The target is a bacterial protein containing a DUF6935 domain, and the sequence used here may represent only one domain of it.

Target sequence: MSIFDQMKSKAQSQLKTAARSAMQNLGNQKETFTFAALPESVDQMRALPEAAMDTPFKTAALTVCALCAFAADQAVGTELLNFLRGPRPLNGQDISFIKDRFRGGARSYIIFSYFAGATPENNYTPAQPYTVTISSDPHSYDEENYARLYVACGGADSPRPVKLRKKADGQWCLWEQYLLTDIRQPKANDPWA

The starting binder is a 63-residue miniprotein with three helices.

Starting sequence: QSRREIFLELYRYFRENAPEAAAALFRGFDPDRADDPAAEDAFREIYRRLRRFFDALDREERR

The predicted pose of the binder on its target:
């Protein structure tokens, strides 16, 4: 009798229930990352414990930091994103896309919405120290060597995805990020406020 | 309860109740090295096997 046939049996009902519950718990993980200051250079990012990038959660959190740096200084942000991207640096089209999403600074509030305390009502002013929450779901690891994780956002009903890719040496690099999509505008921009 | 603790409990439950399934689904798992950072690759692989296996069971049980 195959293991598949054995597990179809109702005699294994309690084991199957326990396994399904455990798998839901294992798939739905959360991790919080706190930064006393946001990195403004590759050397500063390398100095952070998260720069080990030995979990995809760490790299996802640093991606938020790198986009904050990009909003302040495109050249610095590009260097930080390339650090996180490893063997796959941004090309000119990638850089133009990110720049266009920030609209010369008018939409810089989007990247700050990923920090705890940032809401439309306080014009996306984060609490300090800067805290970002990264989560997984049961499908986060469906594709071998990839992780699709989510970043909690104060300006949207659902978290935004980041995709990470693991190198053979175990380091998780940034693959794709969807962190610059539209969110609720800050109170200061609302004509009815 | 930590990820390590959840995997260890599930492994033991499988081993006691369905040892052939435990051997297949937890292949390569070393319970004595569950705290090693390298164990995370094994946890992800076991998780994918469990998901594929239970997805197939769910399809059969819908009949």
């Amino acid at each position: 009798m195959s293991i598949f046939d054995q597990m179809k049996s109702k005699a294994q009902s309690q084991l199957k229930t326990a396994a399904r519950s455990a798998m839901q718990n294992l798939g739905n993980q959360k991790e919080t990352f706190t930064f006393a200051a946001l990195p403004e250079s590759v050397d500063q990012m390398r100095a952070l414990p998260e720069a080990a990038m030995d979990t995809p959660f760490k790299t996802a959190a640093l991606t938020v930091c790198a986009l904050c740096a990009f909003a302040a200084d495109q050249a610095v942000g590009t260097e930080l994103l390339n650090f996180l991207r490893g063997p796959r640096p941004l090309n000119g089209q990638d850089i133009s896309f990110i720049k266009d999403r920030f609209r010369g600074g008018a939409r810089s509030y989007i990247i700050f919405s990923y920090f705890a305390g940032a809401t439309p009502e306080n014009n996306y002013t984060p609490a300090q120290p800067y805290t970002v929450t990264i989560s997984s779901d049961p499908h986060s690891y469906d594709e071998e060597n990839y992780a699709r994780l989510y970043v909690a956002c104060g300006g949207a009903d659902s978290p935004r995805p980041v995709k990470l890719r693991k190198k053979a040496d175990g380091q998780w690099c940034l693959w794709e990020q969807y962190l610059l999509t539209d969110i609720r505008q800050p109170k200061a921009n609302d004509p009815w406020a | 309860q930590s990820r390590r603790e959840i995997f260890l409990e599930l492994y033991r439950y499988f081993r006691e109740n369905a040892p052939e399934a435990a051997a297949a689904l937890f292949r390569g798992f070393d319970p004595d090295r569950a705290d090693d950072p390298a164990a995370e690759d094994a946890f992800r692989e076991i998780y994918r096997r469990l998901r594929r296996f239970f997805d197939a069971l769910d399809r059969e049980e819908r009949r």

The site has two parts. One is a helical stretch near the target's N-terminus, presenting I3, F4, M7, L15, A19, M23 and L26 among polar residues such as K16 and R20. Beside it lie the target's T55–K58 segment, the P138–E144 loop, and strand residues K166 and W172. All structures and binding effects described here come from computation, not from experiment. Each mutant is compared with the reference, the best design up to that point.

The first mutant combines I6→N in helix 1 with E40→F and D41→N in helix 3. The binder's I6 rests against target A22 and L26, E40 has no lasting contact, and D41 forms a salt bridge with target K166. According to the prediction, these substitutions make the binder better at holding the target, and the mutant becomes the reference. N6 keeps the old contacts and hydrogen-bonds to target N25. F40 settles among target T55, P56, F57, Y141 and W172, while N41 hydrogen-bonds to W172 and the G170 backbone. Burying a ring in this largely aromatic patch plausibly helps, although the three contributions cannot be separated.

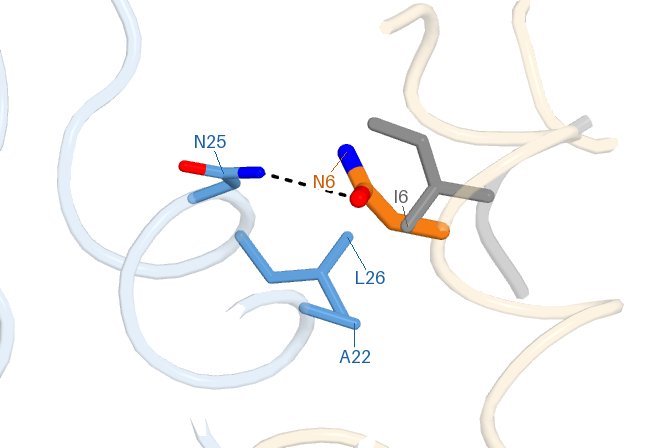
I6→N beside target A22, N25 and L26, with the old side chain gray, the new one orange and target residues blue. Here and below, any dashes link polar atoms that lie close in one sampled model; only those that persist from model to model count as bonds in the text.

E9→A shortens a helix 1 side chain that touches target A18. Of the reference and this mutant, the mutant is the better predicted binder, and it becomes the new reference. A9 has no persistent contact, and elsewhere the binder's P37 reaches target K58. The contacts do not explain the gain, though alanine's preference for helices may contribute.

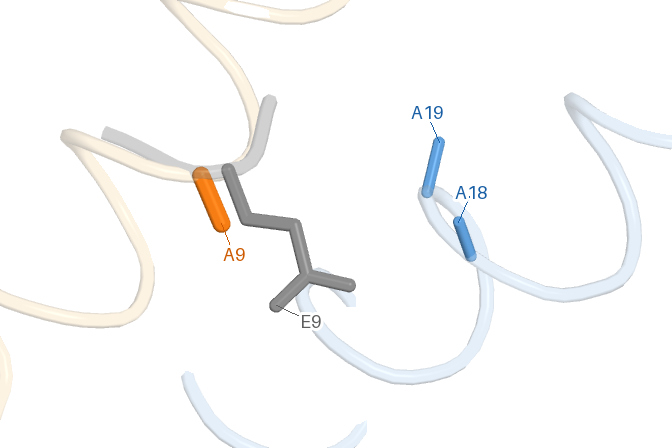
E9→A with target A18 and A19.

Q1→S, R3→I and F7→L alter the binder's N-terminal end, where Q1 grazes target N25, and R3 and F7 both lie against target L26. In computed terms the result is a large setback, and the reference stays. L7 still meets L26, but I3 leaves it for target Q29, and S1 makes only glancing contacts. Reduced cover over L26 is one possible cause, but no single substitution can be blamed from this mutant.

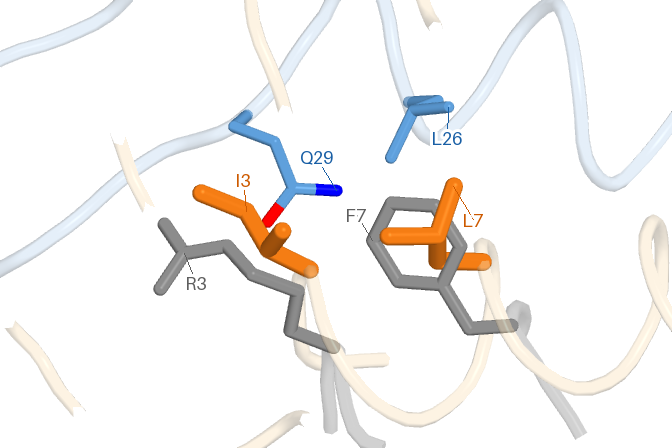
R3→I and F7→L with target L26 and Q29.

Y47→R, L50→F, L57→V and D58→Q all fall in helix 3. The binder's Y47 lies among target M23, L26, G27 and Y141 and hydrogen-bonds to the P138 backbone. L50 touches target M23, L57 has no stable partner, and D58 pairs with target R20. Together the substitutions greatly hurt predicted binding and are dropped. The mutant cannot be placed reliably on the target, so its contacts are unknown. Losing a ring that bridges both parts of the site is a plausible cause, as is losing the salt bridge.

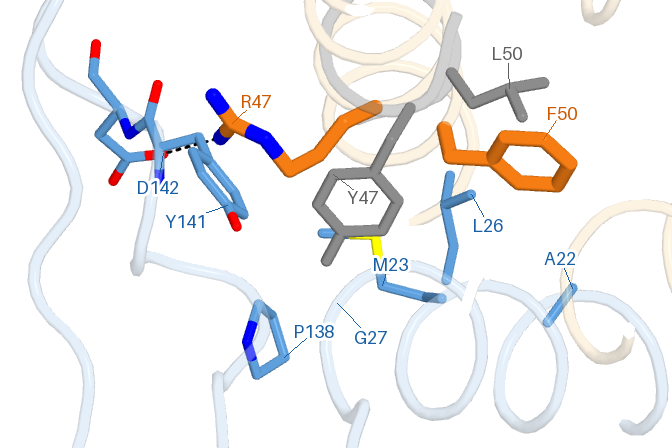
Y47→R and L50→F with target M23, L26, G27, P138 and Y141.

Another mutant carries F7→P, Y47→W, R51→K and D58→E. The binder's F7 covers target L26, Y47 spans M23 and the P138 loop, and D58 pairs with R20. Its R51 touches target M23, hydrogen-bonds to H139 and the P138 backbone, and forms a salt bridge with D142. The prediction is a binder far worse at holding the target, so the reference stands. No dependable binding geometry emerges. Proline probably disrupts helix 1, and even the conservative exchanges alter reach and hydrogen bonding.

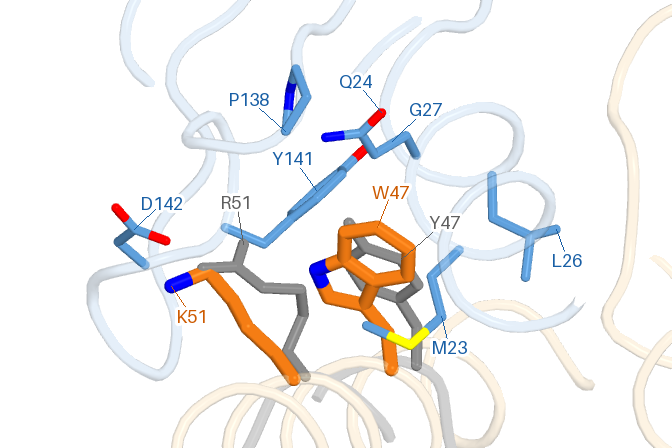
Y47→W and R51→K with target M23, L26, P138, Y141 and D142.

R3→F, L10→D, R48→A and L50→K act on both contacting helices. The binder's R3 touches target L26, L10 sits over A19, A22 and M23, and L50 also meets M23. Its R48 lies along target Y141 and E144 and hydrogen-bonds to the loop backbone. Of the two designs, the reference is by far the better predicted binder and is kept. The mutant's position is too uncertain to assign contacts. An aspartate would be costly to bury against the nonpolar helix face, though the other substitutions may share responsibility.

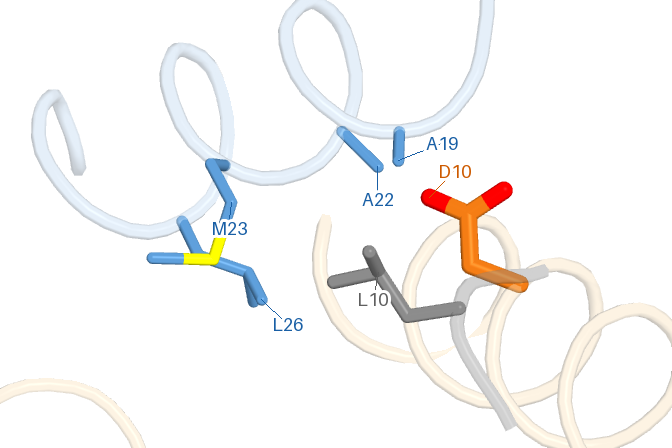
L10→D, laid onto the earlier design's pose, with target A19, A22, M23 and L26.

R3→I on its own replaces the arginine that rests on target L26. The computed outcome is a large setback, and the arginine is retained. I3 touches target Q29 instead, and the binder's N6 loses target A22. This substitution alone could therefore account for the earlier result with Q1→S and F7→L. The position seems to need arginine's reach or polar tip, which a short, branched side chain lacks.

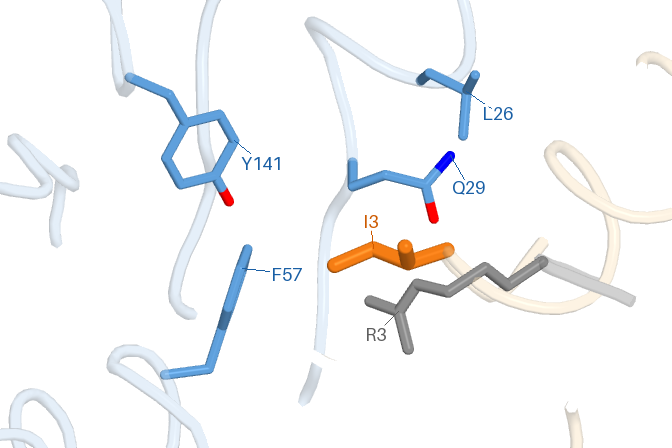
R3→I with target L26, Q29, F57 and Y141.

L50→S puts a small polar residue in place of a leucine that contacts target M23. It neither helps nor hurts predicted binding appreciably, and the reference keeps L50. S50 only brushes M23. The leucine's contact appears dispensable, perhaps because other binder residues also cover that methionine, though this says little about larger or charged replacements.

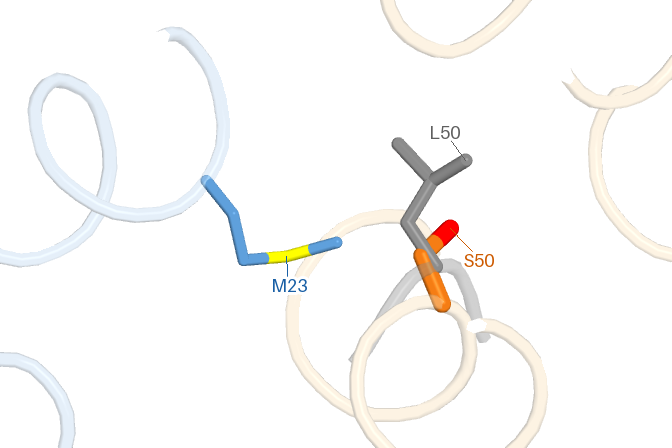
L50→S with target M23.

A24→R, N41→D, L57→A and D58→E are tested together. The binder's A24 and L57 have no regular partners, N41 hydrogen-bonds to target G170 and W172, and D58 pairs with target R20. The model makes this mutant much worse at holding the target, and it is set aside. D41 trades the hydrogen bonds for a salt bridge with target K166, while R24, A57 and E58 make no lasting contact. Aspartate cannot donate hydrogen bonds as an amide does, and glutamate keeps the charge at 58 without keeping the R20 pairing. Either loss could matter.

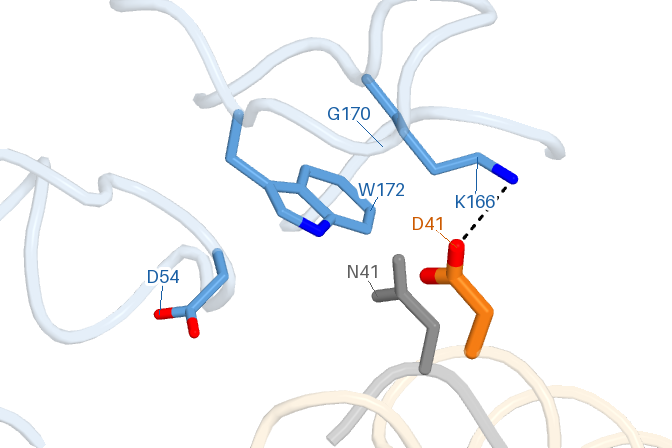
N41→D with target D54, K166, G170 and W172.

L10→V, R44→V, I46→L and F53→M come next. The binder's L10 covers target A19, A22 and M23. Its R44 lies against target Y141 and W172 and hydrogen-bonds to the backbone of E143 and Y146, while I46 and F53 have no consistent contact. The mutant is expected to bind better than the reference, and all four substitutions are carried forward. V10 retains A19 and M23, V44 retains Y141, M53 reaches target I3, and L46 stays out of contact. The binder's F43 now meets target L26 and Y141. Smaller side chains may let the surfaces fit more closely, and the hydrogen bonds of R44 are evidently not essential here.

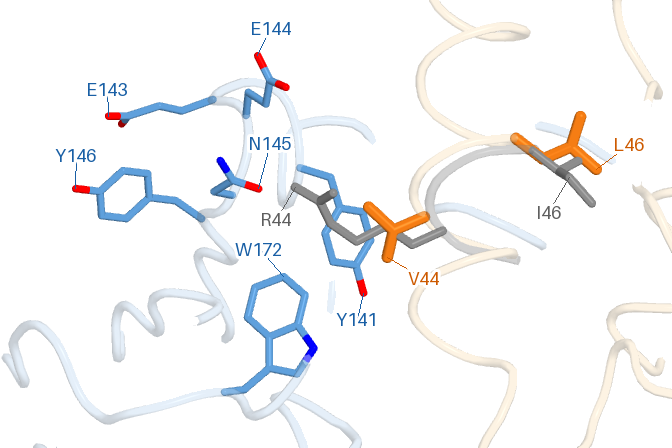
R44→V and I46→L with target Y141, E143, Y146 and W172.

On this reference, R3→I and F7→L are combined with A39→S. The binder's R3 now hydrogen-bonds to target Q29 as well as touching L26, F7 touches L26, and A39 sits in a loop without a partner. The predicted result is a large setback, leaving the reference unchanged. S39 adds no contact. I3 and L7 both reach L26, so contact with that leucine is not enough. The hydrogen bond to Q29 is absent, consistent with a role for arginine's polar end.

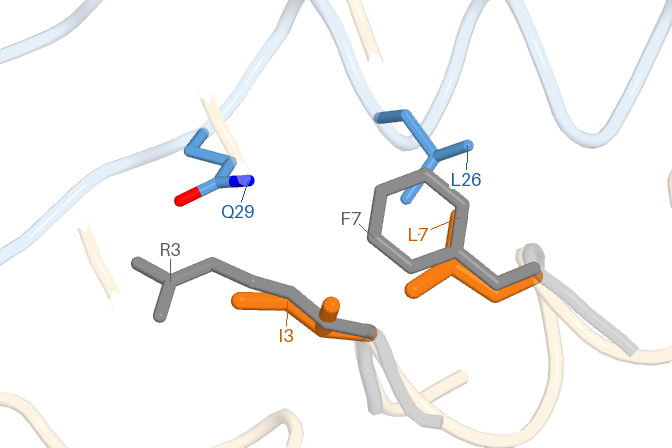
R3→I and F7→L with target L26 and Q29.

A21→I, V44→P and D58→N replace binder residues that meet target I3, Y141 and R20, respectively. They severely hurt computed binding and are not kept. The model finds no trustworthy arrangement for the pair. Proline may distort helix 3, isoleucine may crowd target I3, and asparagine lacks the charge for a salt bridge.

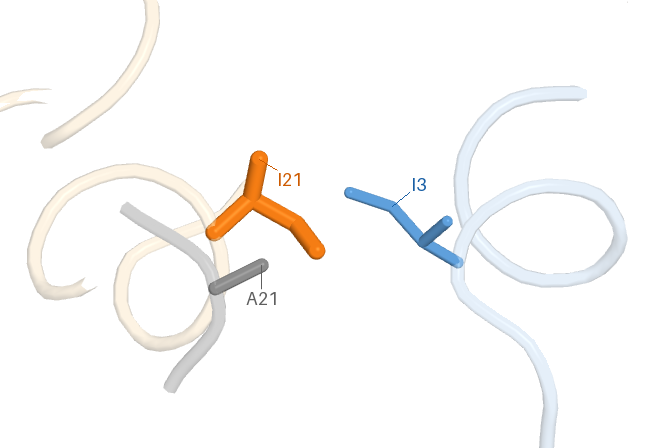
A21→I, laid onto the earlier design's pose, with target I3.

N6→I, N17→R and F40→E form the next mutant. The binder's N6 hydrogen-bonds to target N25, N17 skims Q6 and Q12, and F40 occupies the patch between T55 and W172. The prediction leaves this binder far worse at holding the target, and the reference remains. I6 loses the hydrogen bond, R17 finds no partner, and E40 keeps only T55. The binder shifts, and its R3 and F7 come away from target L26, suggesting that F40, N6 or both help fix its position.

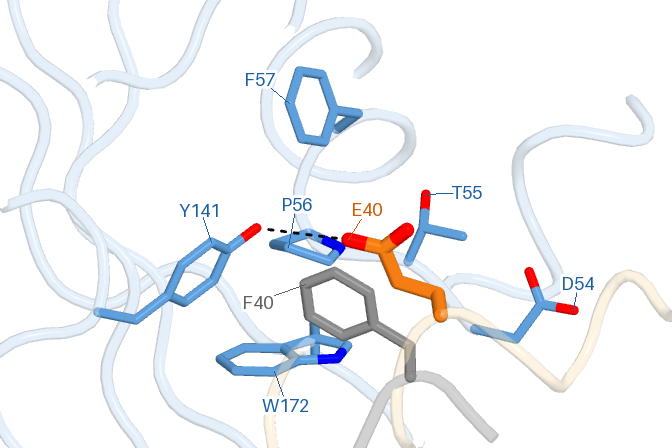
F40→E with target T55, P56, F57, Y141 and W172.

N6→I, F40→E and N41→D restore the starting residues at positions that now engage target N25, the aromatic patch, and G170 and W172. The reference is much the better predicted binder and is retained. The mutant has no well-defined placement. The interface appears to depend on this trio, though their individual shares remain unresolved.

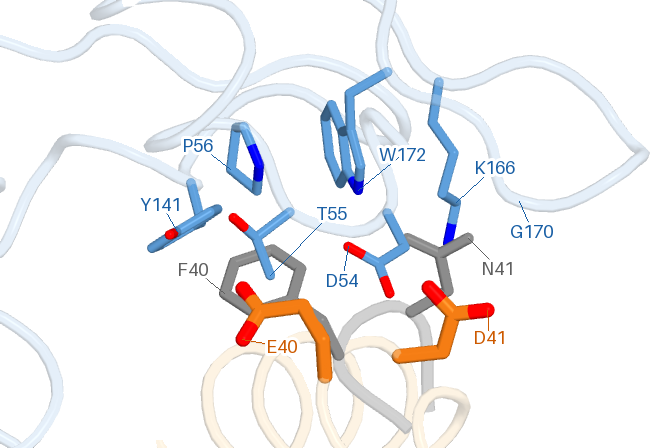
F40→E and N41→D with target T55, Y141, K166, G170 and W172.

N17→L changes a helix 1 residue in only faint contact with target Q6 and Q12. It is a neutral change in the prediction and is not adopted. L17 merely grazes Q12, probably too far out on the rim to bury much nonpolar surface.

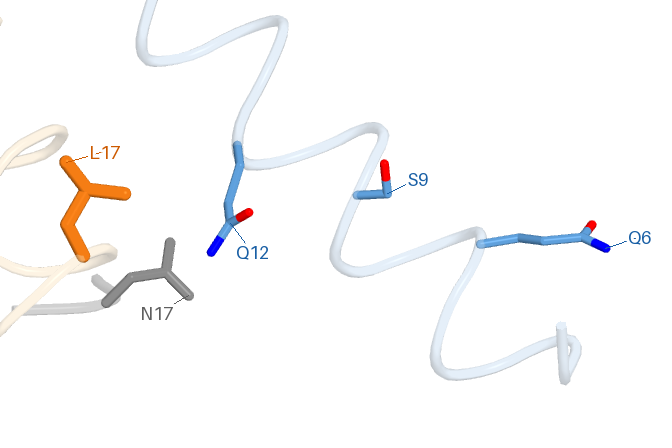
N17→L with target Q6, S9 and Q12.

A18→S, F43→L, R48→T and E61→L are spread around the interface. The binder's A18 touches target Q6, F43 meets L26 and Y141, R48 hydrogen-bonds to the backbone of Y141 and D142, and E61 pairs with K16. Predicted binding is about the same, so the reference is kept. L43 loses its contacts and T48 hardly reaches Y141. However, S18 hydrogen-bonds to Q6, L61 touches target K8, and the binder's E60 forms a salt bridge with K8. The lost contacts may be minor, or the gains may offset them.

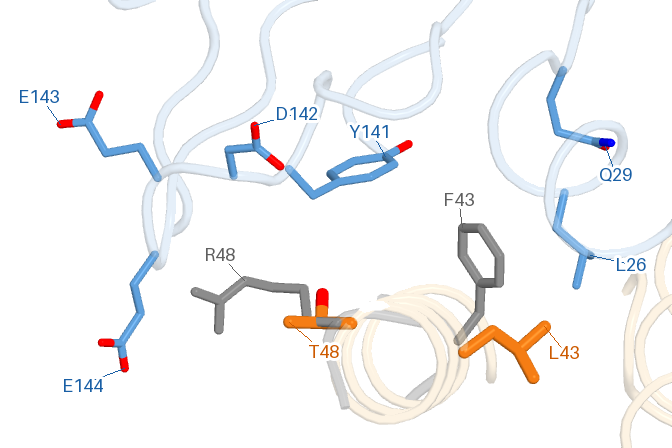
R48→T and F43→L with target L26, Y141, D142 and E144.

The best design overall carries I6→N, E9→A, L10→V, E40→F, D41→N, R44→V, I46→L and F53→M. It is predicted to bind far better than the starting design, with a confidently modelled interface.

Final sequence: QSRRENFLAVYRYFRENAPEAAAALFRGFDPDRADDPAAFNAFVELYRRLRRMFDALDREERR

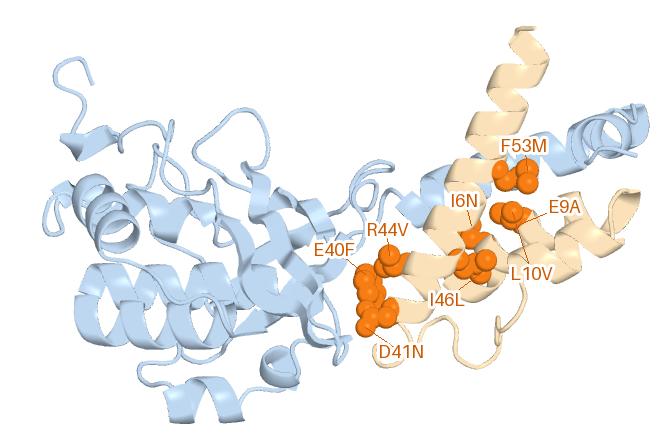
The final complex, with the target pale blue, the binder pale orange and side chains that differ from the start as orange spheres.

The predictions favor a binder that engages both parts of this site. Against the target's helices, the clearest preference is for arginine over isoleucine at binder position 3, beside target L26 and Q29. Against the patch formed by target P56, F57, Y141 and W172, they favor an aromatic ring at position 40, accompanied by amides at 41 and 6 that hydrogen-bond to target W172 and N25. Compact nonpolar residues suit positions 10 and 44, and alanine is preferred to glutamate at 9.

The binder's F7, Y47, R51 and D58 are worth preserving for their contacts with target L26, the P138 loop, M23 and R20, although they were changed only in combinations. Position 17 tolerates leucine and position 50 serine, with no predicted gain. The modelled results argue, again from combined substitutions, against proline within the contacting helices and against acidic side chains at binder positions 10, 40 and 41.